# Side Chains at the Interface with Ribosome Hibernation Promoting Factor

A phenylalanine, set on a strand just after a proline, is the landmark of the site we are considering. It belongs to our target, ribosome hibernation promoting factor from candidate-phyla bacteria. A 67-residue minibinder lays two helices over this region and pairs its own strand with a target strand. Every structure and change in binding described here is a computational prediction, not an observation.

Target sequence: MDVIISTRGLTISKTYKDALTQKIHKLTRLLPTLIEAKIVLSKEKHRRTAALTLVGKRRNLRSEETAEDLAVAVDQAIAALTRQVRETKDRVRNHSKGRRTAPEAAAPAAAAAPAPGSDGDLVVRQVSAKPMSVEEAVEQFQLRRDPFLVFTNAGTDSVNVLYRRKGGGLGLIEPVP

Starting binder: SAEARRQRALRAIREIFLDAIRWFQDNGLINADQARENERRLEETLRIHYVILGRGYRPRFIDLGPQ

Each variant is built on, and compared with, the best design so far, which we call the template.

## 1. Ile62Ala

With Ile62Ala, predicted affinity falls sharply. On the binder strand, Ile62 shares a backbone hydrogen bond with target Leu172 and rests against Leu172 and Glu174. The variant cannot be placed reliably, which suggests that strand pairing here needs side-chain packing too.

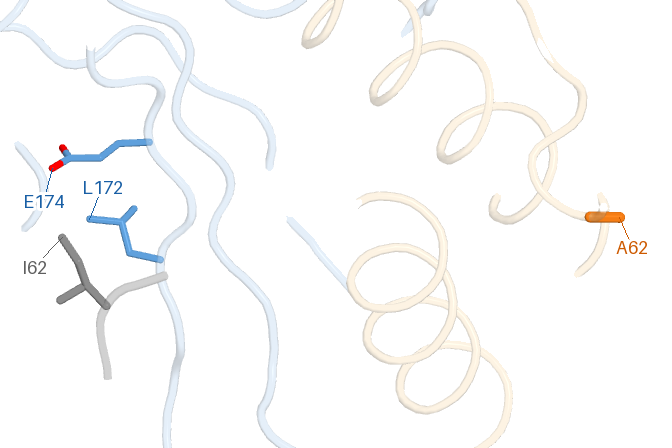
Ile62Ala on the template's pose, with the old side chain gray, the new one orange, and target Leu172 and Glu174 blue. The close-ups each come from a single predicted structure, whose polar contacts are dashed; a bond that most other predictions lack is treated as absent in the text.

## 2. Arg58Gln

Arg58Gln leaves predicted affinity essentially unchanged. Although the binder shifts, this strand position keeps its backbone hydrogen bond to target Val176, an interaction that needs no charged side chain. We retain arginine.

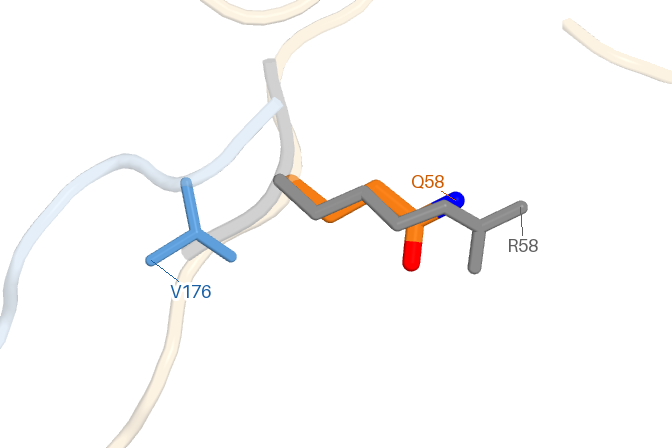
Arg58Gln beside target Val176, with the old binder overlaid on the new pose.

## 3. Phe24Ser

Phe24Ser is expected to enhance affinity greatly. In the binder's first helix, phenylalanine lies against target Arg145, Asp146, Pro147 and Arg164, whereas serine only grazes Pro147 and Arg164. The binder resettles, its Asp19 forming a salt bridge with target Lys166 and its Trp23 meeting target Arg164.

Perhaps the bulky ring obstructs a better fit against this largely charged patch. This variant becomes the template.

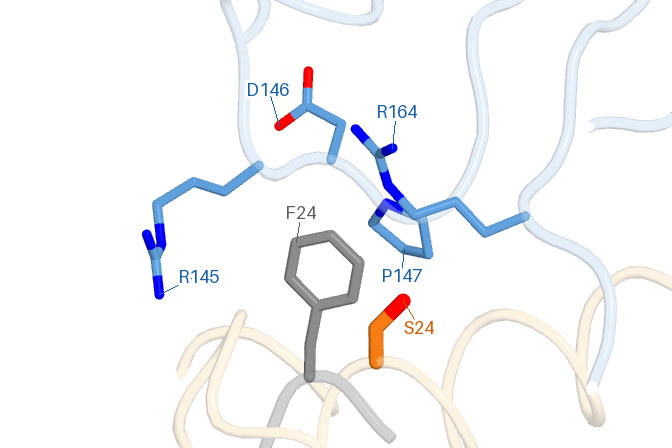
Phe24Ser with target Arg145, Asp146, Pro147 and Arg164.

## 4. Tyr57Asn

Tyr57Asn is strongly disfavored by the calculation. From a binder loop, tyrosine covers target Pro175, Val176 and Pro177; with asparagine, no dependable arrangement emerges. A small polar amide is probably a poor replacement for a broad ring on this nonpolar surface.

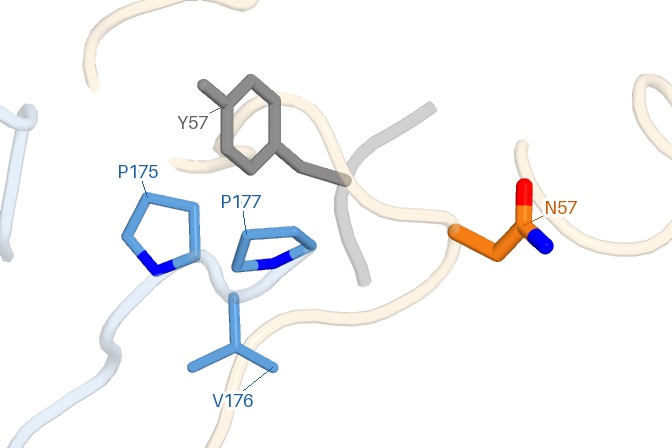
Tyr57Asn on the template's pose, beside target Pro175, Val176 and Pro177.

## 5. Gly28Asn

Gly28Asn is expected neither to help nor to hurt. The pose moves, but this binder loop residue still hydrogen-bonds to target Arg145 through its backbone, so the added amide seems to offer little. Glycine stays.

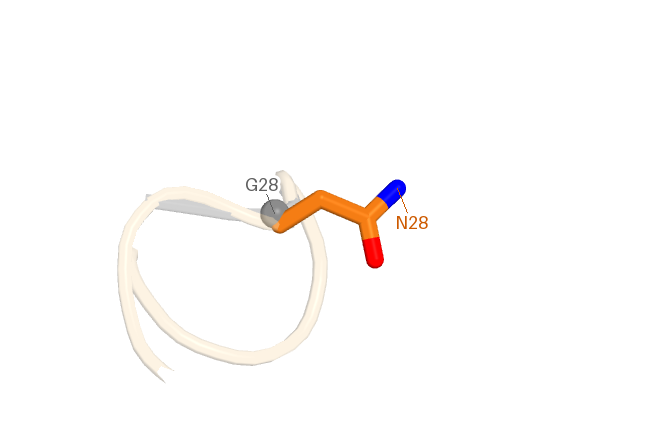
Gly28Asn in the new pose, with no target residue near enough to draw.

## 6. Asp19Ala + Leu29Tyr

Predicted affinity falls steeply for Asp19Ala + Leu29Tyr. In the template, Asp19 on the first helix pairs with target Lys166, while loop residue Leu29 touches target Arg145 and hydrogen-bonds to it through the backbone. The variant has no trustworthy pose. Either lost charge or added bulk could be responsible.

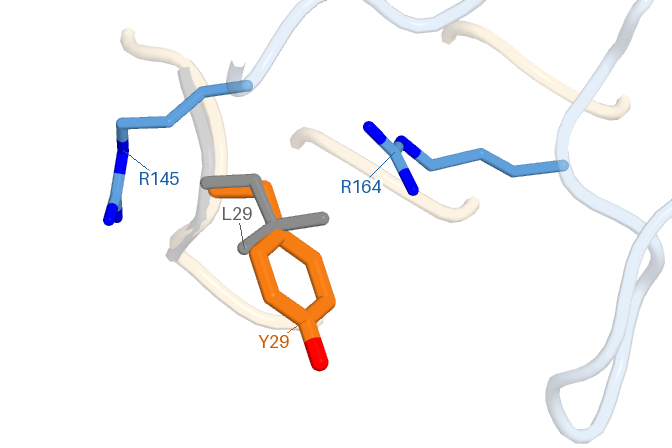
Leu29Tyr on the template's pose, near target Arg145 and Arg164.

## 7. Glu44Lys + Arg58Asn

Glu44Lys + Arg58Asn is expected to hurt considerably. Glu44, on the binder's second helix, has no stable partner; in the shifted pose, lysine reaches target Gly120, Val123 and the backbone of Asp119. Meanwhile, binder position 58 loses its hydrogen bonds to the backbones of target Val176 and Pro177. Frayed strand pairing may outweigh the new contacts, though neither substitution is tested alone.

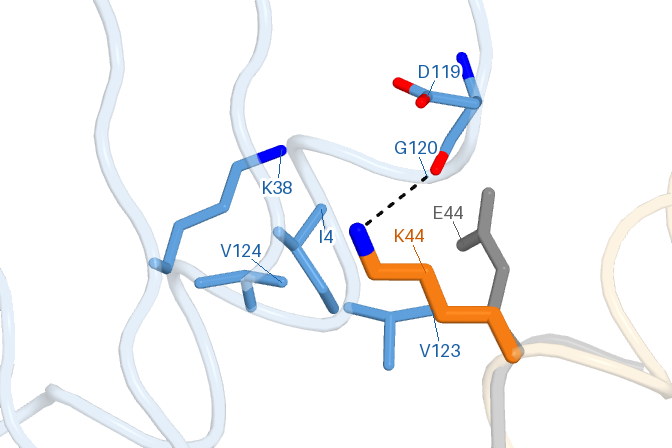
Glu44Lys in the new pose, with target Ile4, Lys38, Asp119, Gly120, Val123 and Val124.

## 8. Tyr57Leu + Asp63His

The calculation disfavors Tyr57Leu + Asp63His. Leucine still meets target Pro175, Val176 and Pro177. On the binder strand, histidine stays against target Arg165 but gives up aspartate's salt bridge. The cost could come from that lost pairing, from leucine's smaller surface, or from both.

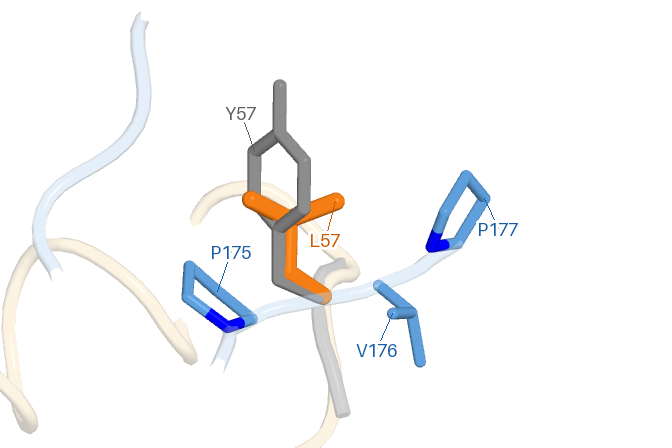
Tyr57Leu in the new pose, beside target Pro175, Val176 and Pro177.

## 9. Thr45Trp + Tyr57Phe

Thr45Trp + Tyr57Phe is expected to reduce affinity greatly. In the template, Thr45 on the second helix touches target Val150, and Tyr57 covers target Pro175 through Pro177. The variant's placement is uncertain. Phenylalanine preserves the ring, making crowding by tryptophan plausible, but the missing hydroxyl may also matter.

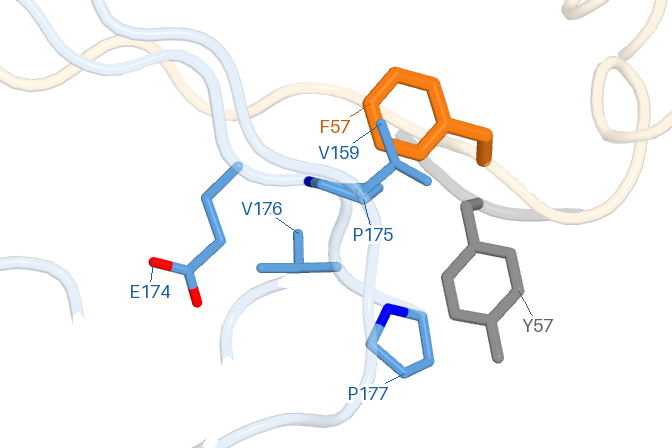
Tyr57Phe on the template's pose, with target Val159 and Glu174 through Pro177.

## 10. Arg41Trp

With Arg41Trp, predicted affinity falls. Arginine on the second helix leans against target Phe148; tryptophan finds no lasting partner, and binder Thr45 loses target Val150. A flexible chain apparently reaches that ring more readily than a rigid indole does.

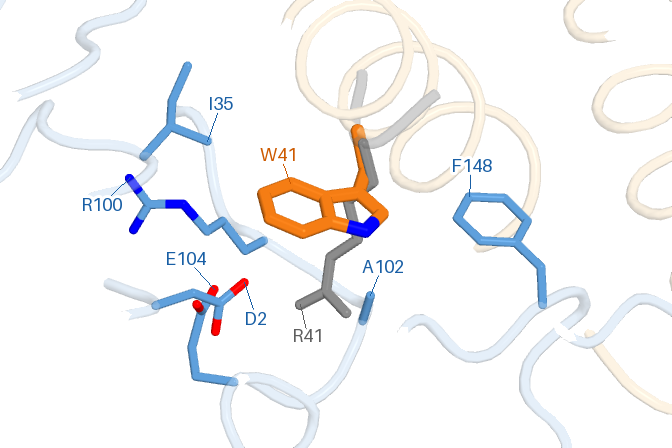
Arg41Trp in the new pose, with target Asp2, Ile35, Arg100, Ala102, Glu104 and Phe148.

## 11. Ile30Trp

Ile30Trp is heavily disfavored by the calculation. The loop isoleucine merely brushes target Arg145 and Pro147, while tryptophan presses on Asp146 and Pro147. As the binder moves, its Arg41 gains a salt bridge to target Asp146 and its Trp23 leaves target Lys166. These contacts do not readily explain so large a penalty.

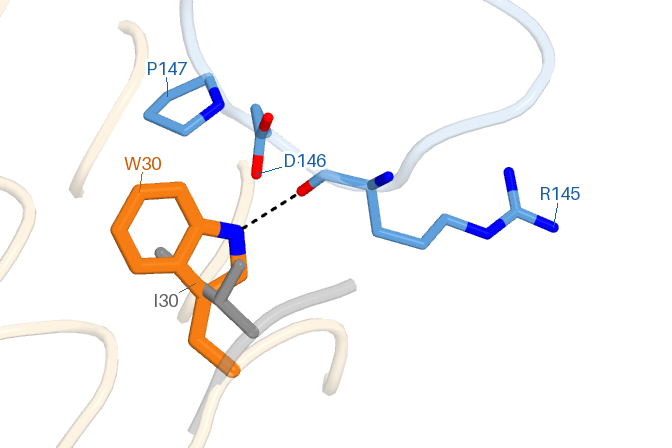
Ile30Trp in the new pose, near target Arg145, Asp146 and Pro147.

## 12. Ile16Arg

Predicted affinity holds about steady with Ile16Arg. Isoleucine on the first helix contacts target Tyr163 and Ile173; arginine keeps only Tyr163 but adds a hydrogen bond to it. Binder Asp19 also loses its salt bridge to target Lys166. Gains and losses may cancel, and the template stands.

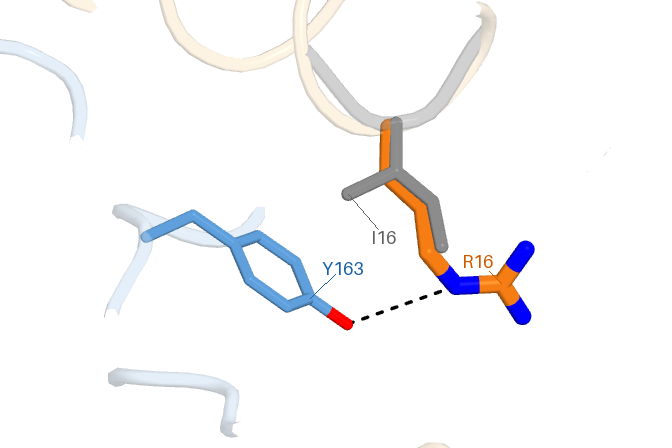
Ile16Arg in the new pose, beside target Tyr163.

## 13. Ala20Glu

Ala20Glu is expected to hurt badly. Alanine on the first helix sits against target Pro147, and glutamate also reaches Arg164. The binder shifts and gains some contacts, but its Ile21 leaves target Phe148 and its Trp23 leaves target Arg164 and Lys166. This position probably has too little room for glutamate, despite the positive charge nearby.

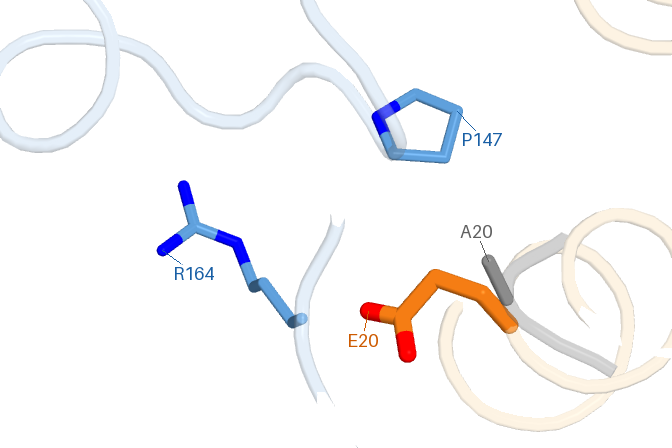
Ala20Glu in the new pose, with target Pro147 and Arg164.

## 14. Phe17Leu

With Phe17Leu, predicted affinity rises. This first-helix position keeps target Phe148 and Val161 while exchanging Ile173 for Tyr163. Leucine remains hydrophobic, and its smaller, branched shape may fit better between the target's rings. We carry it forward.

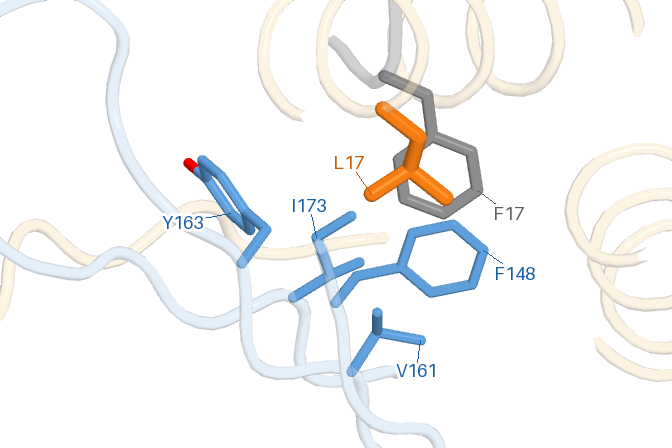
Phe17Leu among target Phe148, Val161, Tyr163 and Ile173.

## 15. Ile16Arg + His49Trp

Ile16Arg + His49Trp is favored by the calculation. Binder position 16 touches target Tyr163 either way. On the second helix, histidine only skims target Val159, Val161 and Ile173, whereas tryptophan spreads across Val161, Ile173, Glu174 and Pro175. Binder Leu42 and Arg60 also gain packing against target Phe148 and Glu174, respectively.

Because Ile16Arg alone is neutral, tryptophan's broader coverage is the likelier cause, although that comparison uses an earlier template. Both substitutions are kept.

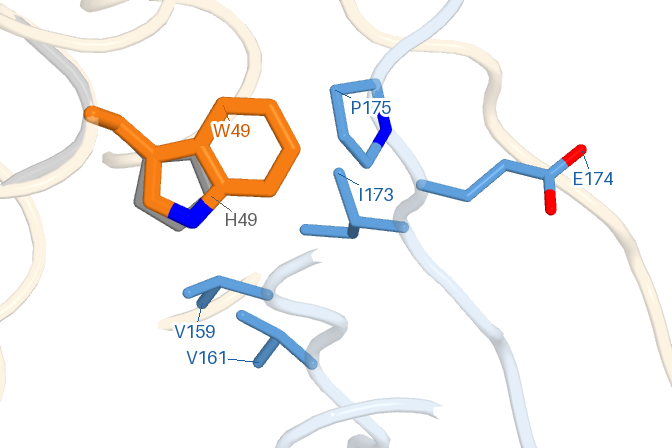
His49Trp in the new pose, with target Val159, Val161, Ile173, Glu174 and Pro175.

## 16. Arg60His

Arg60His makes little difference to predicted affinity. This strand position preserves its backbone pairing with target Glu174 and its packing against Glu174 and Val176. A hydrogen bond replaces the salt bridge to Glu174, apparently an even trade. Arginine remains in the template.

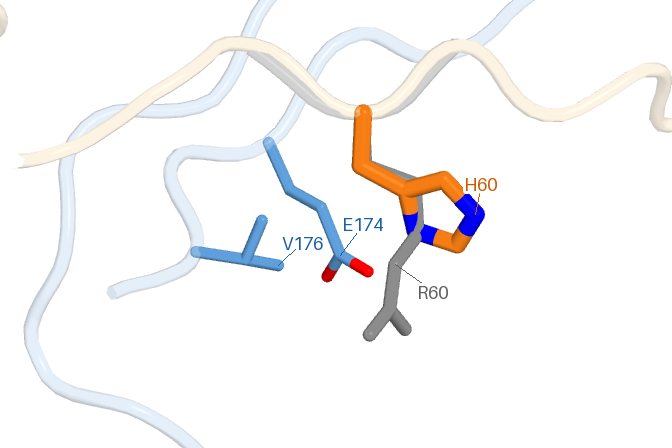
Arg60His in the new pose, beside target Glu174 and Val176.

## What this target wants

The best design combines Ile16Arg + Phe17Leu + Phe24Ser + His49Trp, and its predicted affinity is far above that of the start.

Final binder: SAEARRQRALRAIRERLLDAIRWSQDNGLINADQARENERRLEETLRIWYVILGRGYRPRFIDLGPQ

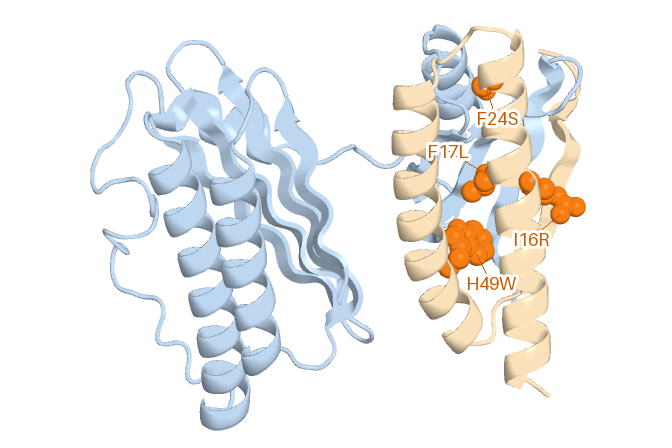
The final complex, with the target pale blue, the binder pale orange, and side chains that differ from the start as orange spheres.

The predictions favor a binder strand, residues 58 to 65, paired along target Leu170 through Val176. They prefer a substantial hydrophobic side chain at binder position 62 and tyrosine at 57, and possibly an acid at 63 facing target Arg165. Glutamine at 58 and histidine at 60 are tolerated, each with backbone pairing intact.

On the helices, they favor fitted nonpolar packing: binder Leu17 against target Phe148, Val161 and Tyr163, and probably Trp49 across target Val161 and Ile173 through Pro175. Near target Pro147, they prefer small residues, the binder's Ala20 and Ser24.

The changes to avoid, as computed, are alanine at binder position 62, asparagine at 57, glutamate at 20, phenylalanine at 24, and tryptophan at 30 or 41.